# A minibinder against a NUDIX domain-containing protein

The surface covered by this binder consists mostly of loops, supported by neighbouring strands, on a NUDIX domain-containing protein from Verrucomicrobiota. It offers a hydrophobic patch of leucine, proline and valine, backbone groups available for hydrogen bonding, and an acidic flank. The binder is a helical miniprotein of 77 residues. All structures and changes in binding described here are computational predictions, not measurements.

Target sequence: MKRLTEYHGWVRRRGNVLLEQSHQRWRGLWILPRLLSRPLGSEPLHASEFPFTHHRITLEVFGVGEAPVAEESQRWFALDELAATPVPSPHRRALTALLGN

Starting binder sequence: NDEEEDEELFRRVKISQITNYRLYRLFRQSRRGEGSPREIYRQAKRIVDRNRSKFTNPEDLESVEIKLRALKRRADQ

Predicted complex (target, then binder):
């Protein structure tokens, strides 16, 4: 079994959360936006592990200081929209944890 | 290889880490022949145009523009 770490961003603007549609795993579902690399000198706000196919994936979520302009397949979600938004379980757990803080 | 070169470039571009991943993925999709070349070019060009002022290293902007021209050539075929 291979182990991978994936880095995702937590960014809020006017009370909304930025999500993006996955193009790979869980294609079409909404996930926290991917980061290209682990932010230097930062600790994750949330970390968990989940299995997927032949991998054990560590999901690390970091605060992103500057909110980007949402591009296509990215969208700002109001908190009351999230319950009806199709989000895969590991990302749902991260949202719940980060919003309960 | 070309994907590694792209990753190194977009890791040092200071737009935002979310946007940098987005650009990297679009170029990767193009190299792998995934999706519509015209749509990939349109999205990549839009992102670069919106963020031109955030390229603090002009060599990085030039590298991205060279890559955009390659995407455009594929889109025009």
């Amino acid at each position: 079994m291979k182990r991978l770490t994936e880095y995702h961003g937590w960014v809020r603007r006017r009370g909304n959360v930025l999500l993006e549609q996955s193009h790979q795993r869980w294609r079409g579902l909404w996930i926290l936006p991917r980061l290209l690399s682990r932010p230097l000198g930062s600790e994750p706000l949330h970390a968990s592990e989940f299995p997927f196919t032949h991998h054990r994936i560590t999901l690390e979520v970091f605060g992103v200081g500057e909110a980007p302009v949402a591009e296509e397949s990215q969208r700002w979600f109001a908190l009351d929209e999230l319950a009806a938004t199709p989000v895969p379980s590991p990302h749902r757990r991260a949202l719940t944890a980060l919003l309960g803080n | 290889n070309d994907e590694e070169e792209d990753e190194e470039l977009f890791r040092r571009v200071k737009i935002s880490q979310i946007t940098n991943y987005r650009l990297y993925r679009l170029f990767r999709q193009s190299r792998r022949g995934e999706g519509s070349p015209r749509e990939i070019y349109r999205q990549a060009k839009r992102i670069v145009d919106r963020n031109r002022s955030k390229f603090t290293n002009p060599e990085d902007l030039e590298s991205v523009e060279i890559k955009l021209r390659a995407l455009k050539r594929r889109a025009d075929q």

In the starting model, binder helix 2 forms the centre of the interface. Its Q17, Y21 and Y24 lie along the target loop from R34 to P39, its I18 rests against target P33, V64 and P68, and its R25 meets target H23. Helix 1 reaches target L36 and S37, while helix 3 faces the acidic target residues E71 and E72. Each variant is made from the running best, initially the starting design, and compared with it.

## The hydrophobic patch and its border

With F10L in binder helix 1, predicted affinity for the target is maintained. The phenylalanine only grazes target L36, and the leucine does likewise, which suggests that the aromatic ring contributes little at this peripheral position. The starting design remains the running best.

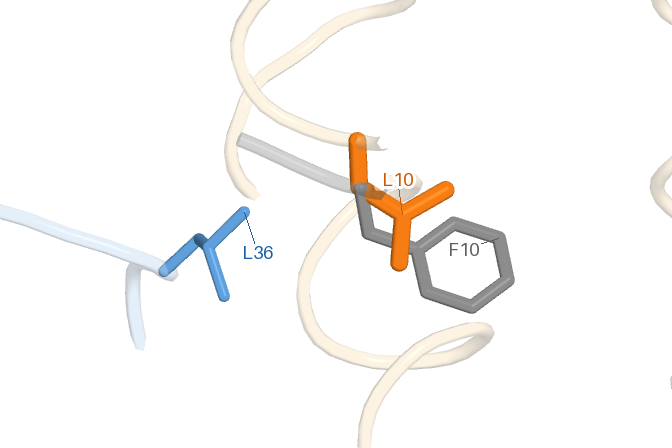
F10L beside target L36, with the old side chain in gray, the new one in orange and the target in blue. These views use one predicted model apiece and draw its polar contacts as dashes; the discussion ignores those that don't recur across predictions.

If F10L/Y24M/Q43R is made, across binder helices 1 to 3, binding is predicted to be poorer. Beforehand, binder Y24 lies against target L36 and binder Q43 hydrogen-bonds to target E72. The variant cannot be placed reliably, so its new contacts are unknown. Since F10L alone is neutral, the cost probably involves Y24M, Q43R or both, even though an arginine might seem suited to a nearby glutamate. The edits are set aside.

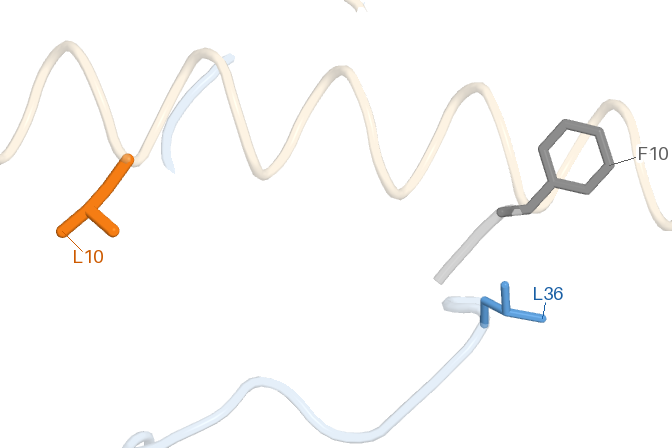
F10L and target L36, with the F10L/Y24M/Q43R variant laid onto the earlier design's pose.

The helix 2 variant I18L is expected to bind far more loosely than the running best and is dropped. Binder I18 fits among target P33, V64 and P68, whereas the leucine variant has no dependable position on the target. The two side chains have the same size and similar hydrophobicity, so the patch appears to select for shape, favoring isoleucine's branch close to the backbone.

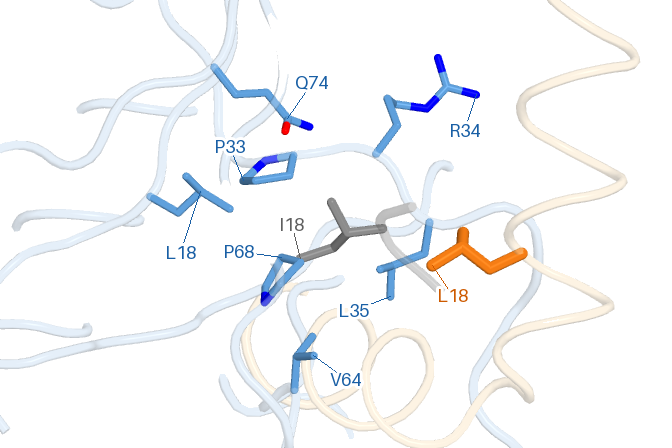
I18L, overlaid on the earlier pose, among target L18, P33, L35, V64 and P68.

With R25L, further along helix 2, predicted affinity worsens greatly. Binder R25 both leans on target H23 and hydrogen-bonds to it. Leucine is shorter and has no polar group, which may explain the loss, although the modelled complex is too uncertain to show what it does instead. Arginine stays.

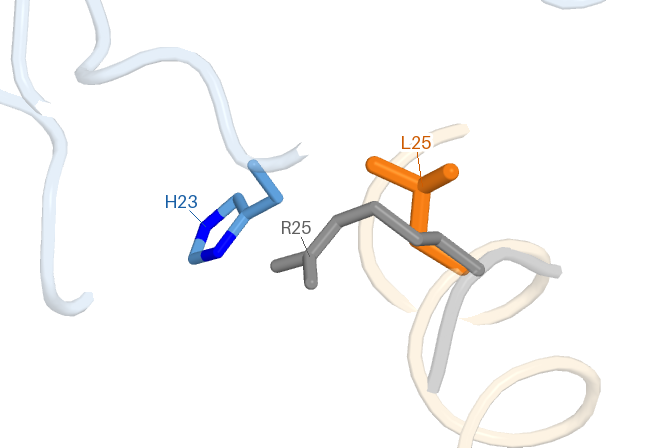
R25L near target H23, overlaid on the earlier pose.

## Helix 4 and the edges of the site

If L71M is made in binder helix 4, binding is predicted to be better. Neither leucine nor methionine has a persistent contact with the target here, so the contacts do not explain the gain. The more flexible methionine might adjust packing within the binder, but that is conjecture. This variant becomes the running best.

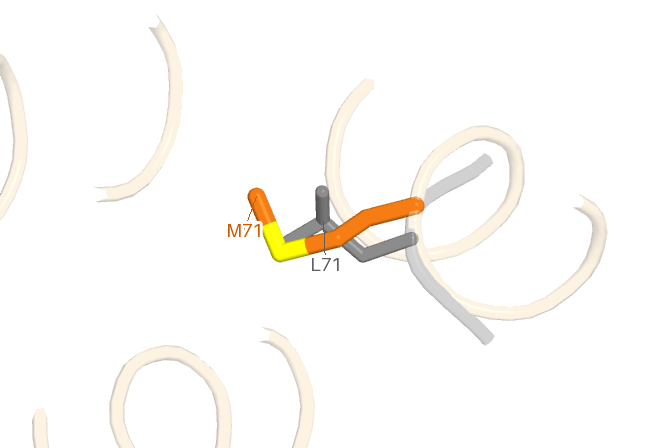
L71M in the binder, with no target residue close enough to be drawn.

The variant Y24D/R25P/R42Y is expected to bind far more loosely than the running best. The original binder residues each have a partner: Y24 lies against target L36, R25 against target H23, and R42 in helix 3 forms a salt bridge with target E72. No trustworthy pose emerges after the edits. A charge beside leucine, a proline within helix 2 and a missing salt bridge could each be harmful, and their effects cannot be separated. None is carried forward.

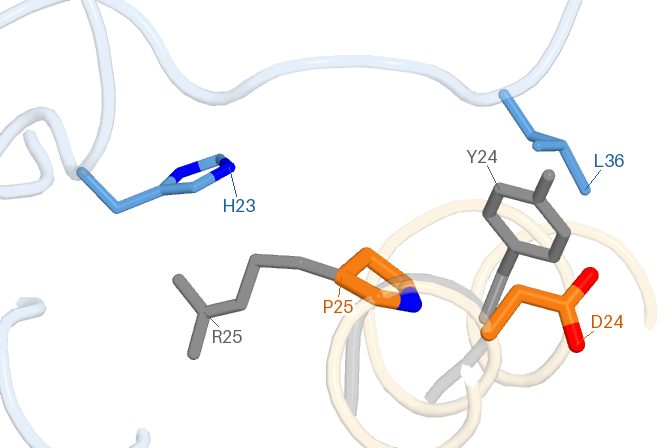
R25P and Y24D with target H23 and L36, overlaid on the earlier pose.

## The loop around target L36

With D2E/F10L/N20Q, predicted affinity improves greatly. In helix 1, binder position 2 has no lasting target contact before or after, and position 10 still only brushes target L36. In helix 2, binder N20 has no regular partner, whereas Q20 rests against target L36. Binder Q17 meanwhile loses its contact with target P39. The extra methylene of glutamine plausibly supplies the reach for better packing, but N20Q is not tested alone, and the gain belongs to the combination. All three edits enter the running best.

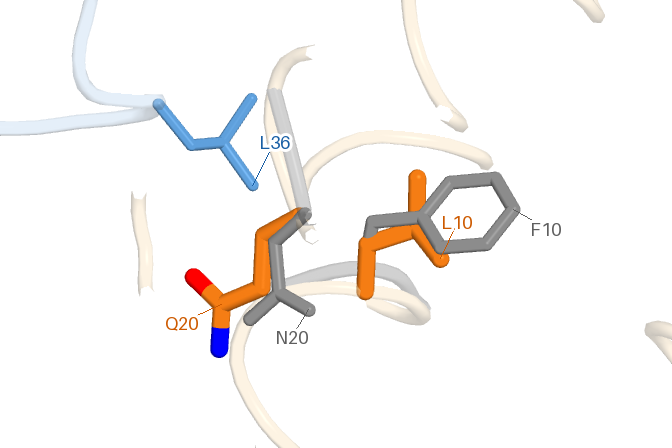
N20Q and F10L around target L36.

If Q17P is made near the start of helix 2, binding is predicted to be poorer. Binder Q17 lies against target L35 and hydrogen-bonds to the backbone of target S37. Proline keeps the L35 contact and adds target V64, but it cannot donate a hydrogen bond. The added nonpolar contact apparently fails to compensate, and glutamine is retained.

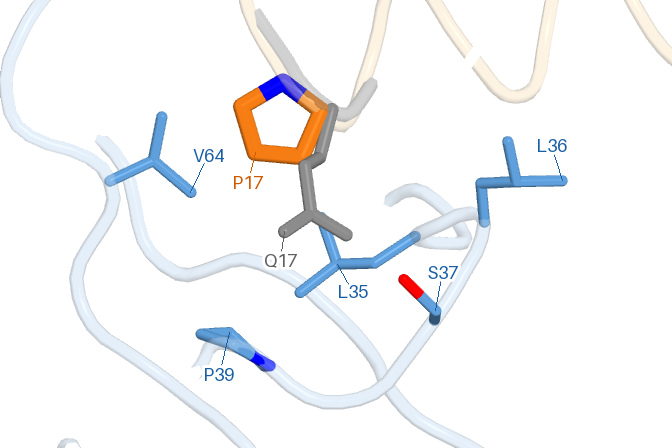
Q17P with target L35, L36, S37, P39 and V64.

The variant Q20R is expected to bind far more loosely than the running best and is not kept. Binder Q20 sits against target L36, while arginine finds no stable partner. Binder Q17, about a helical turn away, also loses both its packing with target L35 and its bond to the target S37 backbone. A long, charged side chain here seems to unsettle the neighbouring stretch of interface.

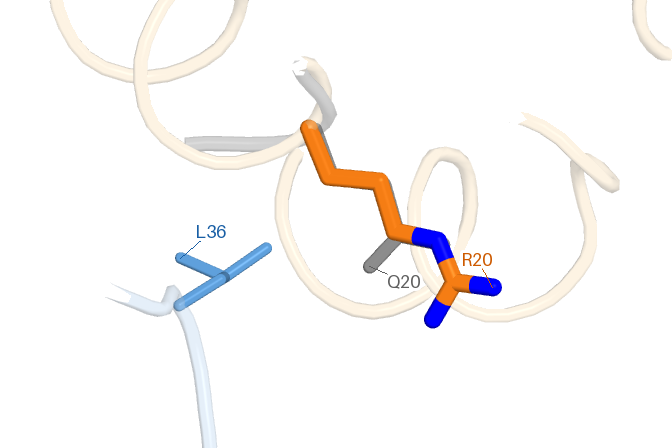
Q20R beside target L36.

With V13I, in the binder loop between helices 1 and 2, computed affinity is essentially unchanged. Neither side chain engages the target consistently, so the extra carbon presumably matters little. The running best keeps valine.

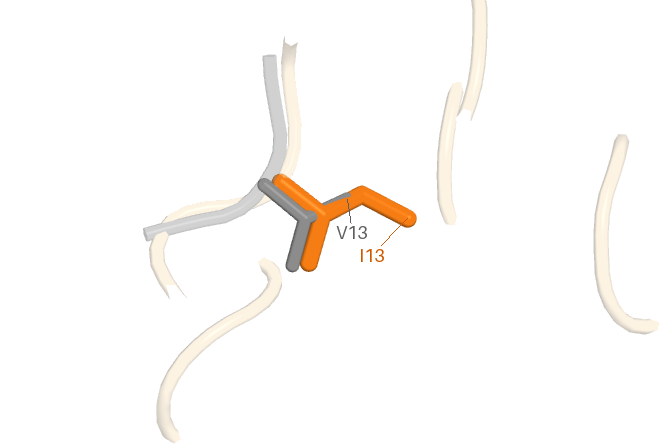
V13I in the binder, with no target residue near enough to be shown.

If R11E/Q17S/E39I is made, binding is predicted to be far poorer. In the running best, binder R11 touches target S37, binder Q17 holds target L35 and the S37 backbone, and binder E39 lies near the like charge of target E72. The variant's placement is uncertain. Any relief of repulsion in helix 3 appears to be outweighed, perhaps by the shorter side chain at 17 or the reversed charge at 11. The edits are discarded.

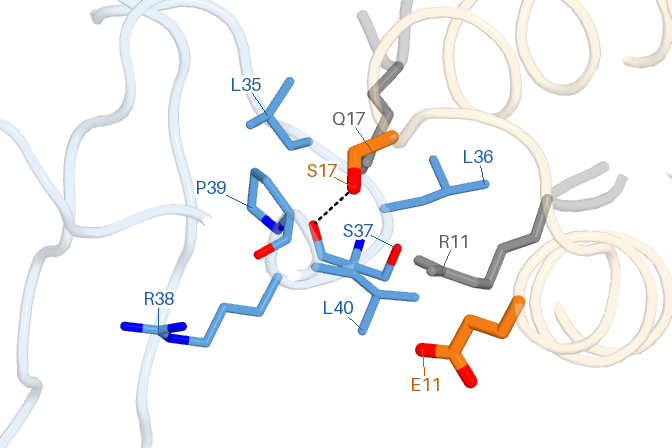
Q17S and R11E along the target segment from L35 to L40.

## Helix 2 and the acidic flank

The variant V13I/K14E/R22Q is expected to bind more tightly than the running best. Binder loop positions 13 and 14 have no sustained target contact in either form. In helix 2, binder R22 lies against target E71 and hydrogen-bonds to the backbone of target E72. Q22 keeps the E71 contact, adds packing with target Q74, and bonds instead to target E20 and S73. Elsewhere, binder Q17 gains a hydrogen bond to the target L36 backbone and binder I18 reaches target L35, while binder Q43 loses its bond to target E72.

An amide can both donate and accept hydrogen bonds, and may fit this polar corner better than a long arginine despite the acidic surroundings. V13I alone is neutral, but the effect of R22Q cannot be separated from the charge reversal K14E. All three edits are carried forward.

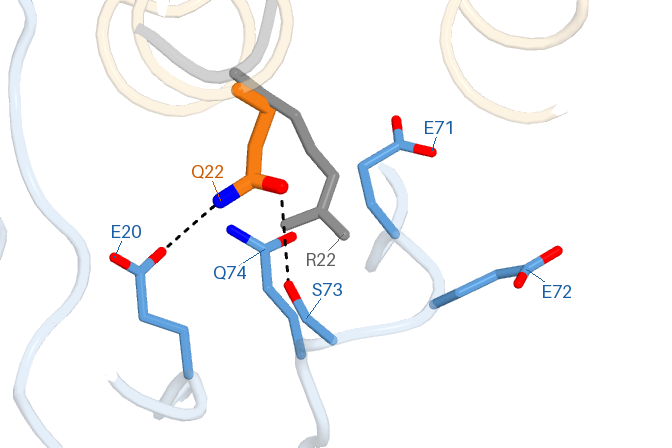
R22Q among target E20, E71, E72, S73 and Q74.

With Y21W, in the middle of helix 2, predicted affinity falls sharply. Binder Y21 lies across target R34, L35 and L36 and hydrogen-bonds to R34, whereas the tryptophan variant yields no reliable arrangement. The larger indole may not fit the same space, and it lacks tyrosine's hydroxyl. Tyrosine is retained.

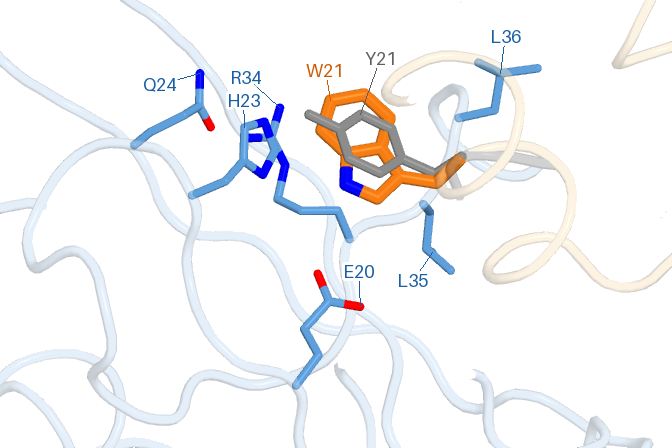
Y21W, overlaid on the earlier pose, with target E20, H23, Q24, R34, L35 and L36.

If Q17D/R28Q/Q43E is made, binding is predicted to be far poorer. Binder Q17 hydrogen-bonds to target L36 and S37, but aspartate preserves only the packing against target L35. Binder R28, also in helix 2, skims target Q24, a contact that glutamine does not sustain. Binder Q43 rests on target E72, whereas glutamate puts a like charge beside target E71 and E72.

The changes spread further. Binder R11 loses target L36, binder I18 loses target L35, and binder Q22 switches its hydrogen bond from target E20 to Q74. New salt bridges, from binder R46 to target E71 and from binder K54 to target E66, do not rescue the variant. Lost loop bonds and charge repulsion are both plausible causes, and the edits are dropped.

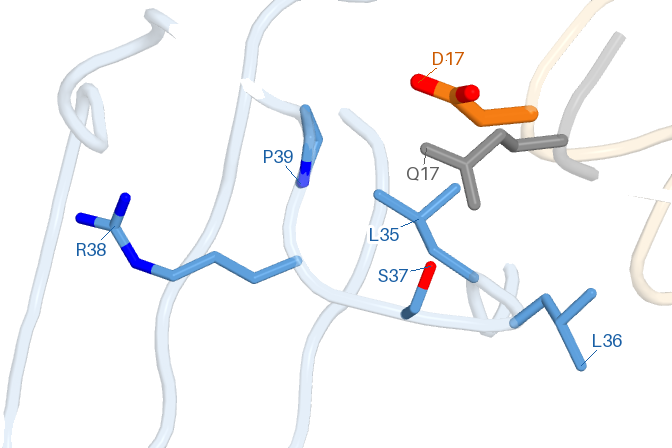
Q17D beside the target segment from L35 to P39.

The variant R25K is expected to bind far more loosely than the running best and is not adopted. Lysine still lies against target H23, as arginine does, so the local contact does not explain the result. Elsewhere, binder Q17 loses a bond to the target L36 backbone, binder I18 loses target L35, and binder Y21 loses its bond to target R34. In exchange, binder Q43 bonds to target E72 and binder K54 pairs with target E66. Together with R25L, this suggests that arginine's length or flat guanidinium group helps to seat helix 2, and that positive charge alone is insufficient.

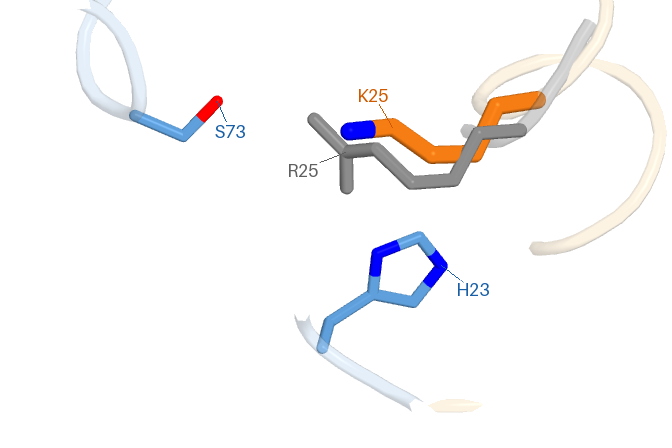
R25K with target H23 and S73.

With Q17D/I18F/Q43E, modelled affinity worsens greatly. Binder I18 is by now surrounded by target L18, P33, L35, V64 and P68, while binder Q17 bonds to the target loop and binder Q43 touches target E72. The new contacts cannot be established with confidence. Phenylalanine may be too bulky for a site that already disfavors leucine, but the two acidic edits also occur in an earlier variant with much poorer predicted binding, so I18F cannot be singled out. The running best is unchanged.

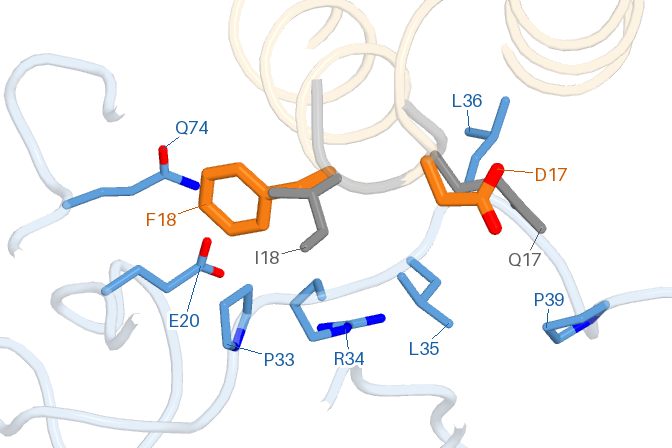
I18F and Q17D, overlaid on the earlier pose, with target P33, R34, L35, L36 and P39.

If R11F/E39Q/R50F is made, in helices 1 and 3, binding is predicted to be far poorer. Beforehand, binder R11 lies against target L36, binder E39 is near the like-charged target E72, and binder R50 rests on target V69 while forming a salt bridge with target E71. The variant has no well-defined pose. Phenylalanine cannot preserve that salt bridge, which is one possible cause, but no edit is isolated and none is kept.

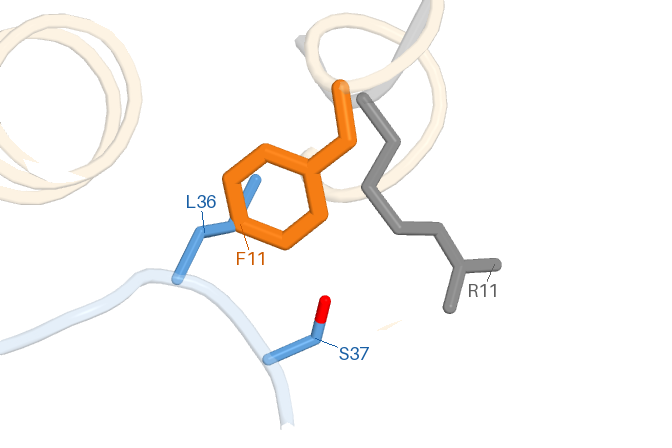
R11F near target L36 and S37, overlaid on the earlier pose.

## The interface as a whole

The best design overall carries D2E/F10L/V13I/K14E/N20Q/R22Q/L71M. It is predicted to bind far better than the starting design, and its interface is modelled with confidence.

Final binder sequence: NEEEEDEELLRRIEISQITQYQLYRLFRQSRRGEGSPREIYRQAKRIVDRNRSKFTNPEDLESVEIKLRAMKRRADQ

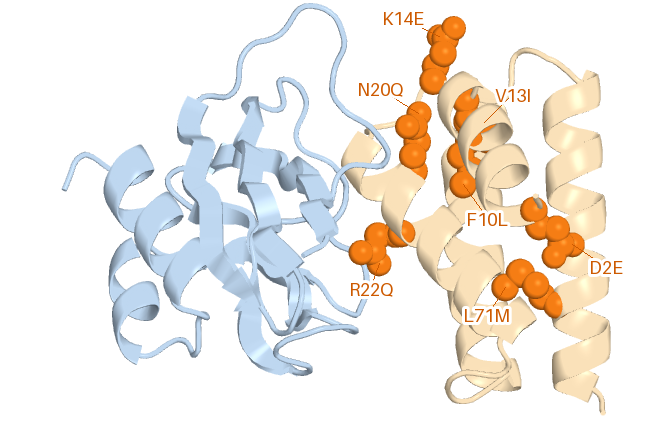
The whole final complex, with the target in pale blue, the binder in pale orange and the side chains that differ from the start as orange spheres.

The predictions favor an interface carried by binder helix 2, with closely matched side chains. They prefer glutamine at 17 for hydrogen bonds to the target loop, isoleucine at 18 for the hydrophobic patch, tyrosine at 21 across target R34 to L36, and arginine at 25 against target H23. Glutamine at binder position 20 reaches target L36, and at 22 it bonds to target E20 and S73, although both arrive alongside other edits. Methionine at binder position 71 helps without a steady contact.

Around this centre, the favored design keeps binder E7, R11 and Y24 against target L36, and presents binder R42, R46 and R50 to target E71 and E72; none of these positions is tested alone. The predictions argue against proline in helix 2, arginine at binder position 20 and, less directly, acidic residues at 17 and 43. They also warn against trusting chemical similarity at the centre of this site, where I18L, Y21W and R25K each bring a large predicted loss in binding.